The target is a protein-tyrosine-phosphatase from Actinomycetes.

Target sequence: MTPPENDNQLHIVFVCTGNICRSPMAEIITHDAMETDMLDLLARVSSCGLGGWHVGQGADERAVAELRRGGHDGAHHRASQLGEEHMDADLFVAMDTGHRDALLERGIPEEKVRLMRSFDPNSPEDASVEDPFYGTEEDFERTRKEIDASVPGLLDWIRQQRD

Starting binder: SRAETVAFFNELVQAIEDGEDYKDLGEELKAFMSSLKKEDPKLFKELHGILDNVDATFYEIAENIAELLGLDLSDEQIEAFAEFIESYMENMR

Folding the sequences together gives this model.
């Protein structure tokens, strides 16, 4: 059994600072939505942090709990740092404007970088998913809901890249 | 307040020099930052941005916090603070 070689499969990478709260939630929610919508052959998702402090660690337990409330399983996430394995990405999805700016500064073309909330048609311009780390359960719930609201637009983007 | 934040960080650096447990101090920093987020969101954003600067060394992060808050720290105190910050980012943040 060998994984299929899928040269036409888009690679989408969610980026936050530590890859333990925001970007794991975005990856997992998007992955599950892609499976439901039968898009997993067209695209694959991964996530990473700009910092390497947490590499190999699981997601924040508060993020895992919030994912579970949304019907998702985050228990197997392991944090990674932005590196060579992500450089083939067709799209980097930055969780906040600081992440977007850091990606651009690293030389990633502007056309390959989008804010997560840019996929939510009801969001303000340049809307961020704020870091919930120093917040409460309400901050993690807000993070999940902001991601949830953005996923349909991201899936539409995937469909539009087909052909 | 700014004055309370300055006091907190001066006491934190002293506790680091006194050899207090980094896990306990990290919990104190986390609790302080959570409280600051509610009480002074502008100062919180400045401190949060310094702590989370992935392009800075831990020594530079310590220096930038000291500069932001006007802390009068020796080079040794900045080094000790940087070592604590490294532990905090790896184990608590």
């Amino acid at each position: 059994m060998t994984p299929p070689e899928n040269d036409n499969q888009l690679h989408i990478v969610f980026v936050c600072t530590g890859n333990i709260c925001r970007s794991p939630m975005a990856e997992i929610i998007t992955h599950d939505a892609m499976e439901t919508d039968m898009l997993d052959l067209l695209a694959r998702v991964s996530s990473c942090g700009l910092g390497g402090w947490h590499v190999g660690q699981g997601a924040d337990e508060r993020a895992v709990a919030e994912l579970r409330r949304g019907g998702h399983d985050g228990a197997h996430h392991r944090a990674s740092q932005l590196g060579e394995e992500h450089m083939d990405a067709d799209l980097f999805v930055a969780m906040d404007t600081g992440h977007r700016d850091a990606l651009l500064e690293r030389g990633i073309p502007e056309e390959k970088v989008r804010l997560m909330r840019s996929f939510d048609p009801n969001s303000p311009e340049d809307a961020s998913v704020e870091d919930p780390f120093y917040g409460t359960e309400e901050d993690f719930e807000r993070t999940r809901k902001e991601i949830d609201a953005s996923v349909p637009g991201l899936l539409d983007w995937i469909r539009q890249q087909r052909d | 307040s700014r004055a309370e934040t300055v006091a907190f960080f001066n006491e934190l650096v002293q506790a680091i020099e006194d050899g207090e447990d980094y896990k306990d101090l990290g919990e104190e920093l986390k609790a302080f930052m959570s409280s600051l987020k509610k009480e002074d969101p502008k100062l919180f954003k400045e401190l949060h941005g310094i702590l989370d600067n992935v392009d800075a060394t831990f020594y530079e992060i310590a220096e930038n916090i000291a500069e932001l808050l006007g802390l009068d720290l020796s080079d040794e105190q900045i080094e000790a603070f940087a070592e604590f910050i490294e532990s905090y980012m790896e184990n608590m943040r």

All structures and outcomes described here come from a prediction model and may not reflect real binding.

## Candidate 1

H48K/E90K scores above the starting binder and is carried forward. On the binder's third helix, H48 hydrogen-bonds to target D131. Lysine makes this a salt bridge and still packs on target D131 and Y134, though it sits near the target's positive R22. Position 90 holds target Q57 through a backbone hydrogen bond either way, so the new charge pair is the likelier, though untested, explanation.

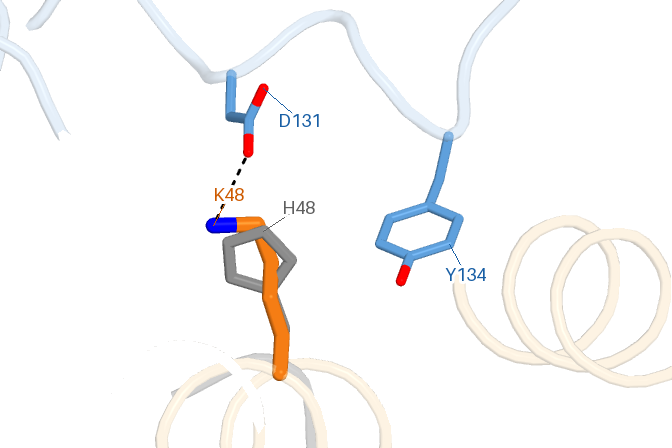
H48K beside target D131 and Y134, with the old side chain in gray, the new one in orange and target residues in blue. Here and below, any dashes link polar atoms that lie close in one sampled model; the text goes by what most predictions agree on, which may be fewer bonds.

## Candidate 2

With I16V/N64D, predicted affinity is essentially unchanged, and the pair is dropped. These positions, on the first and fourth helices, make no lasting contact with the target before or after.

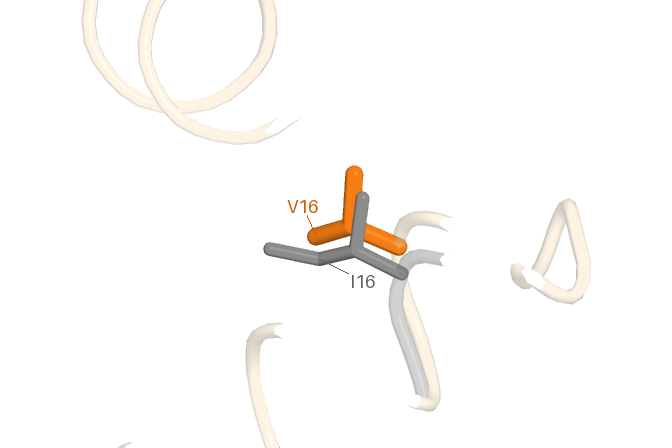
I16V, with no target residue near enough to draw.

## Candidate 3

K37M/F44Y/L51K/D52E badly underperforms the best design so far in silico. Binder K51 gains a hydrogen bond to target Y134, and Y44 keeps its packing there, but E52 puts a longer acid against target T17 and near D131. The salt bridges from binder D55 to target R106 and binder R93 to target D131 disappear, as does K48's packing on target Y134. Those losses probably outweigh the new bond.

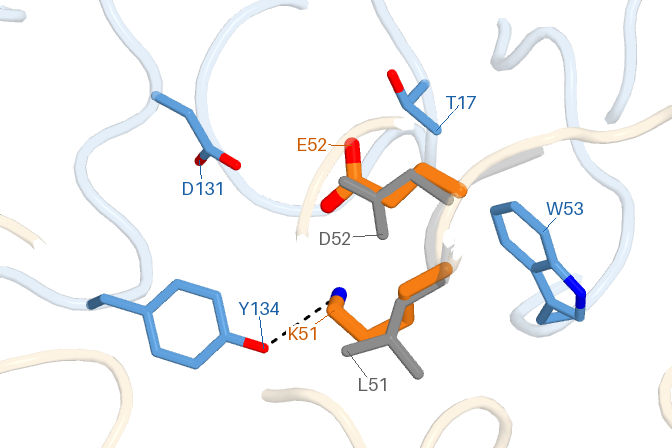
D52E and L51K with target T17, W53, D131 and Y134.

## Candidate 4

M33P/V54I is far less likely to bind, by the model, which finds no reliable placement for it. Binder M33 had packed on target Y134, and V54, in a loop, on target L50, G51 and W53. Proline may distort the second helix, or isoleucine may crowd the loop contact.

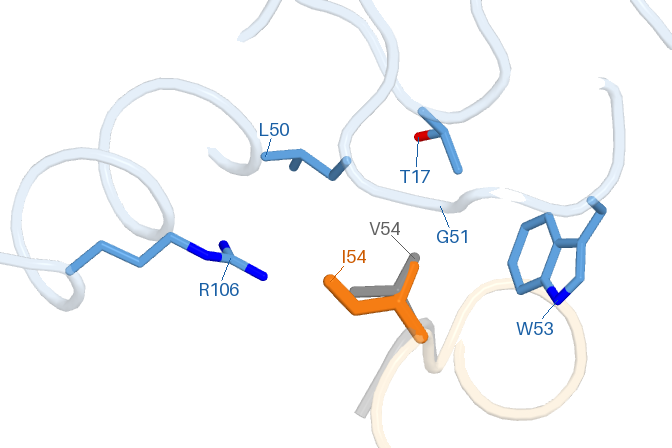
V54I with target T17, L50, G51, W53 and R106.

## Candidate 5

I16V/K30F is expected to help, and becomes the best design so far. Binder K30 packed on target F133 and Y134 while holding a positive charge near target R62. Phenylalanine keeps the packing without the repulsion, and binder K37 gains a salt bridge to target E130. Since V16 lies off the interface and appeared in a neutral pair earlier, F30 is probably responsible.

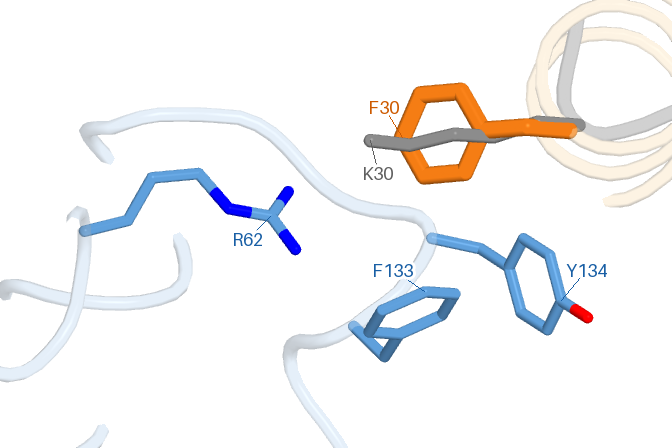
K30F with target R62, F133 and Y134.

## Candidate 6

Q14E/S87N scores level with the best design so far and is not kept. Neither position engages the target. Binder K37 loses its bridge to target E130, which suggests that this bridge matters little.

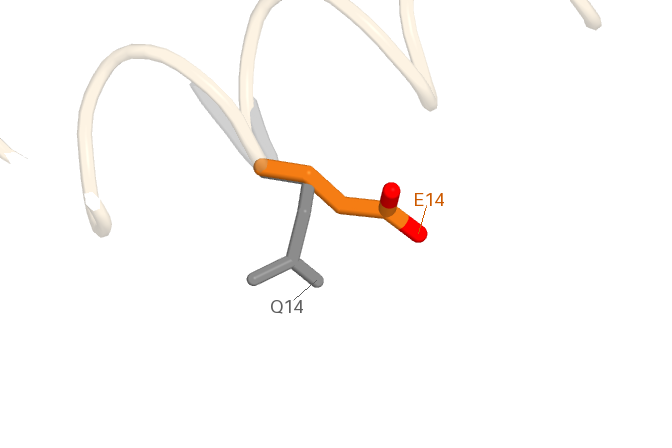
Q14E, with no target residue within drawing range.

## Candidate 7

For M33T/L51D, predicted affinity is much lower, and the binder's position becomes uncertain. Threonine may be too short to replace M33 against target Y134. Binder L51 only grazed target W53 and Y134, but a carboxylate could be costly in such aromatic surroundings.

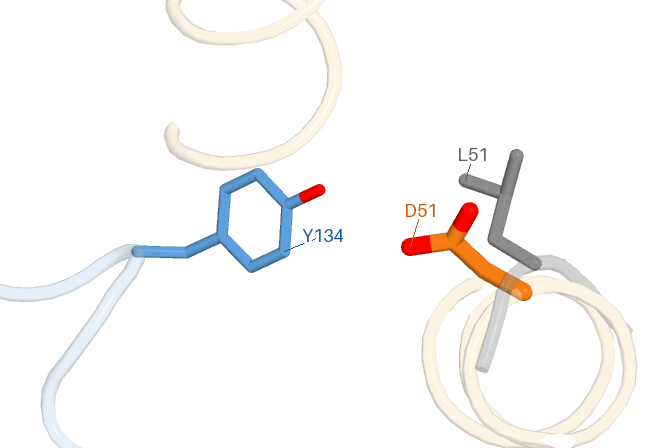
L51D near target Y134, with the variant laid onto the earlier design's pose.

## Candidate 8

F44W/M89I scores below the best design so far. Binder W44 still packs on target Y134, and I89 on target W53, but binder R93 slips off target Y134 and the bridge to target E130 goes. The larger ring or the branched side chain may fit less well, though the contacts cannot say which.

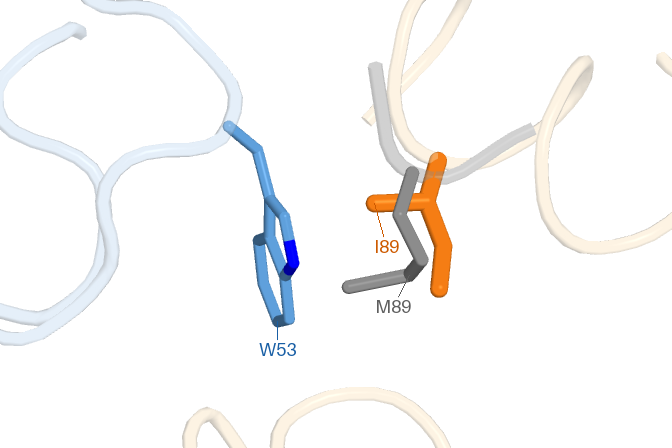
M89I beside target W53.

## Candidate 9

F44Y/D52E/Y88N/M89I is expected to hurt. Binder Y88, on the fifth helix, both packed on and hydrogen-bonded to target Y134, whereas asparagine makes no lasting contact. Binder R93 also loses its bonds to target H54 and D131. The other changed positions keep their contacts, and new packing of binder M92 on target F133 apparently does not compensate.

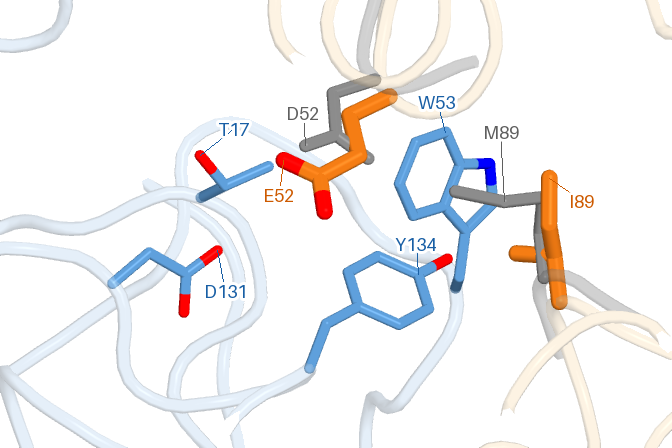
D52E and M89I with target T17, W53, D131 and Y134.

## Candidate 10

M33Y/K37Y/K48G/R93W falls far below the best design so far in silico and has no dependable docking position. It removes the binder's positive partners for target D131 (K48 and R93) and for target E130 and D139 (K37), while putting a bulky ring at 33. Losing so much charge complementarity is a plausible cause.

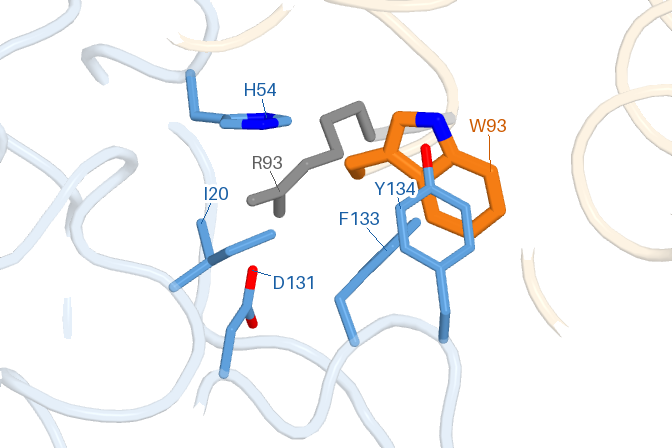
R93W with target I20, H54, D131, F133 and Y134, the variant laid onto the earlier design's pose.

## Candidate 11

By the model, F44Y/L51W/D52G/R93F is much less likely to bind, and it cannot be placed with confidence. Phenylalanine cannot reproduce binder R93's salt bridge to target D131. Tryptophan may also crowd target W53 and Y134, and glycine may loosen the third helix, offsetting any relief from removing an acid near target D131.

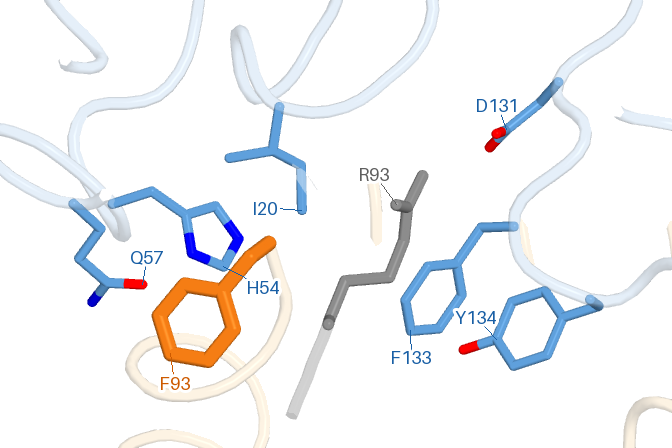
R93F with target I20, H54, Q57, D131, F133 and Y134, the variant laid onto the earlier design's pose.

## Candidate 12

F44Y/K90R makes no appreciable difference to predicted affinity and is set aside. Binder Y44 packs on target Y134 as phenylalanine did. R90 keeps the backbone bond to target Q57 but gives up the lysine's packing on target W53. Y44 therefore seems tolerated, pointing to its companions as the cause of the earlier drops.

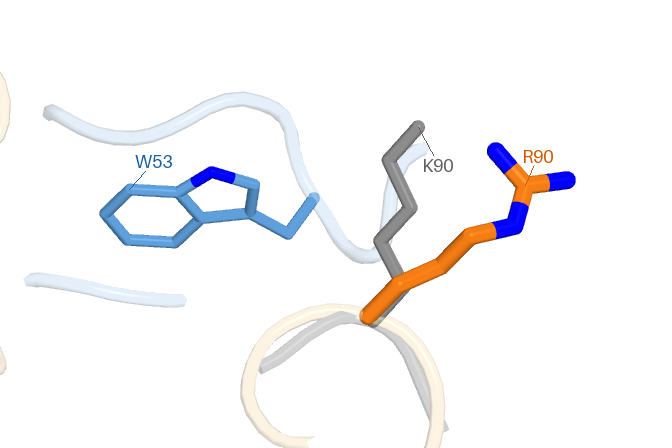
K90R beside target W53.

## Candidate 13

F30M/F44Y/K90R/R93Q underperforms in silico. Since F44Y/K90R was neutral, suspicion falls on the other two changes. Binder M30 still packs on target F133 and Y134. Q93, however, only brushes target I20, H54 and Q57, where arginine had bridged to target D131, bonded to H54 and packed on F133 and Y134.

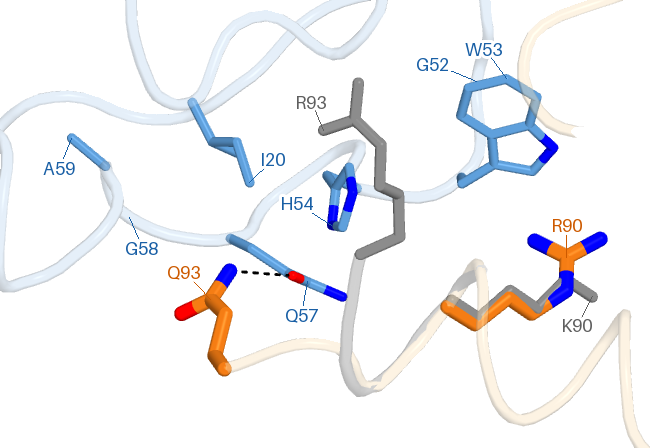
R93Q and K90R with target I20, W53, H54, Q57 and neighbors, the old binder laid onto the new pose.

## Candidate 14

Predicted affinity is far lower with F58D/Y88V. Binder F58 had packed on target W53 and Y88 on target Y134, and neither replacement holds a contact. Binder F30 and R93 come off target Y134 too. Weakening both aromatic patches at once probably accounts for the size of the drop.

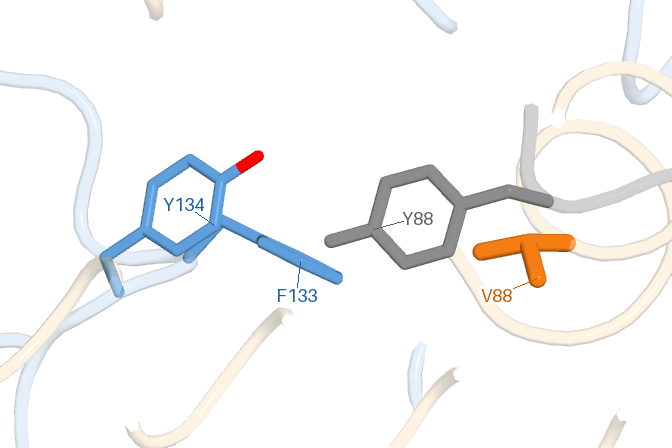
Y88V with target F133 and Y134.

## Candidate 15

F30M/Y88F scores below the best design so far. Without its hydroxyl, binder residue 88 cannot hydrogen-bond to target Y134 and makes only glancing contact. Binder M30 keeps target F133 but loses Y134, R93 also leaves that ring, and K37 approaches the like-charged target R142. The hydroxyl may help seat target Y134, although M30 could share the blame.

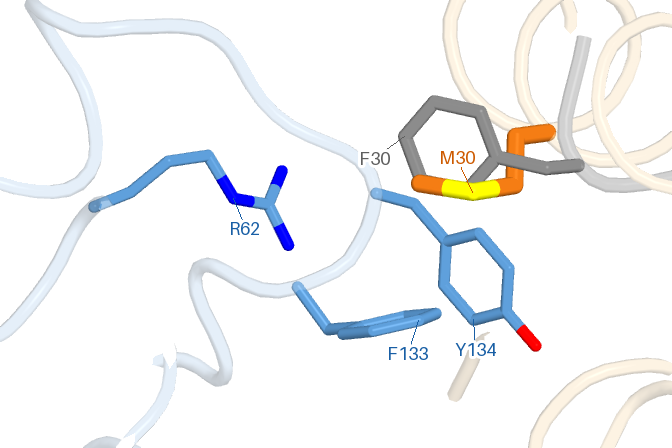
F30M with target R62, F133 and Y134.

## Candidate 16

F30Y/D55E performs on a par with the best design so far in silico and is not adopted. Binder Y30 keeps the packing and adds hydrogen bonds to target R62 and the backbone of target F133. E55 preserves the salt bridge to target R106, while the bridge to target E130 lapses. The new bonds may merely replace bonds to water.

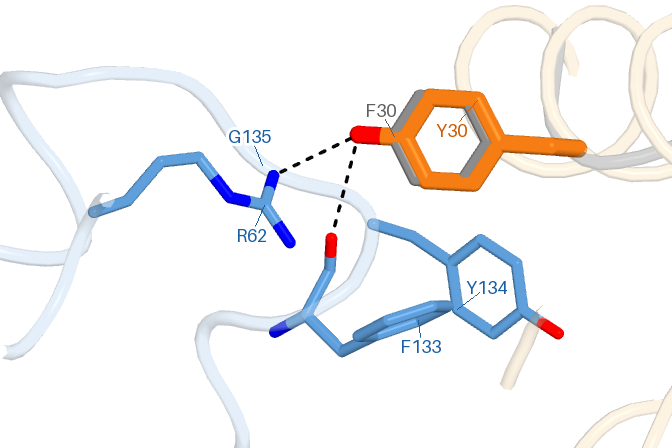
F30Y with target R62, F133, Y134 and G135.

## Candidate 17

L43E/S87N/M89K/N91K outperforms the best design so far in silico and is kept. Of these positions, only 89 touches the target. Lysine packs on target W53 as methionine did, a suitable place for a long, positively tipped side chain, and adds a backbone hydrogen bond to target H54. Yet binder R93 loses its contacts with target H54, D131 and F133, so the contacts do not fully explain the gain.

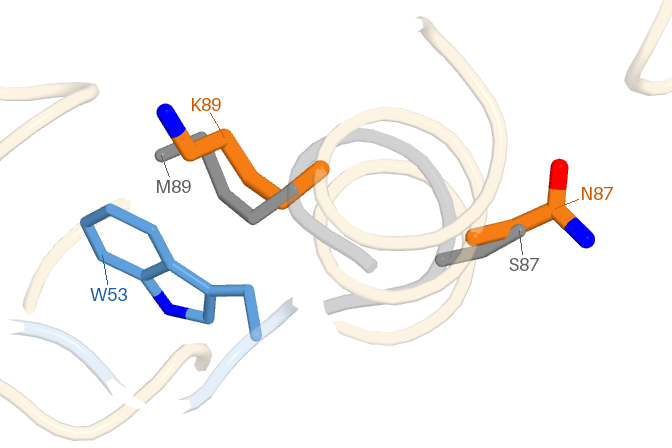
M89K and S87N, with target W53.

## What the target wants

Candidate 17 is the best design overall. It carries I16V/K30F/L43E/H48K/S87N/M89K/E90K/N91K, and its confidently modelled complex scores far above the starting one.

Final binder: SRAETVAFFNELVQAVEDGEDYKDLGEELFAFMSSLKKEDPKEFKELKGILDNVDATFYEIAENIAELLGLDLSDEQIEAFAEFIENYKKKMR

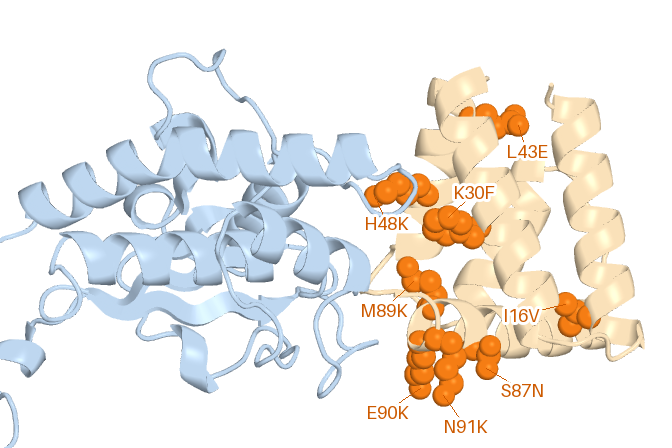
The final complex, with the target in pale blue, the binder in pale orange and side chains that differ from the start as orange spheres.

The predictions favor a binder that surrounds target Y134. That means phenylalanine or tyrosine at binder positions 30 and 44, methionine at 33, S34 hydrogen-bonding to the target backbone, and tyrosine at 88. Target W53 forms a second patch, met by binder V54, F58 and K89, with backbone bonds from 89 and 90 to target H54 and Q57.

Around these patches, the model favors complementary charges: binder K48 for target D131, K37 for target D139, and either acid at 55 for target R106. Binder R93 is less clear, since every candidate replacing it scores lower, yet the final design does without its contacts.

The predictions argue against a positive residue at 30, near target R62, against losing the aromatic rings at 58 and 88, and against replacing M33, L51 or the basic residues facing the target's acids. All of these changes came in combinations, so their individual effects remain inferences.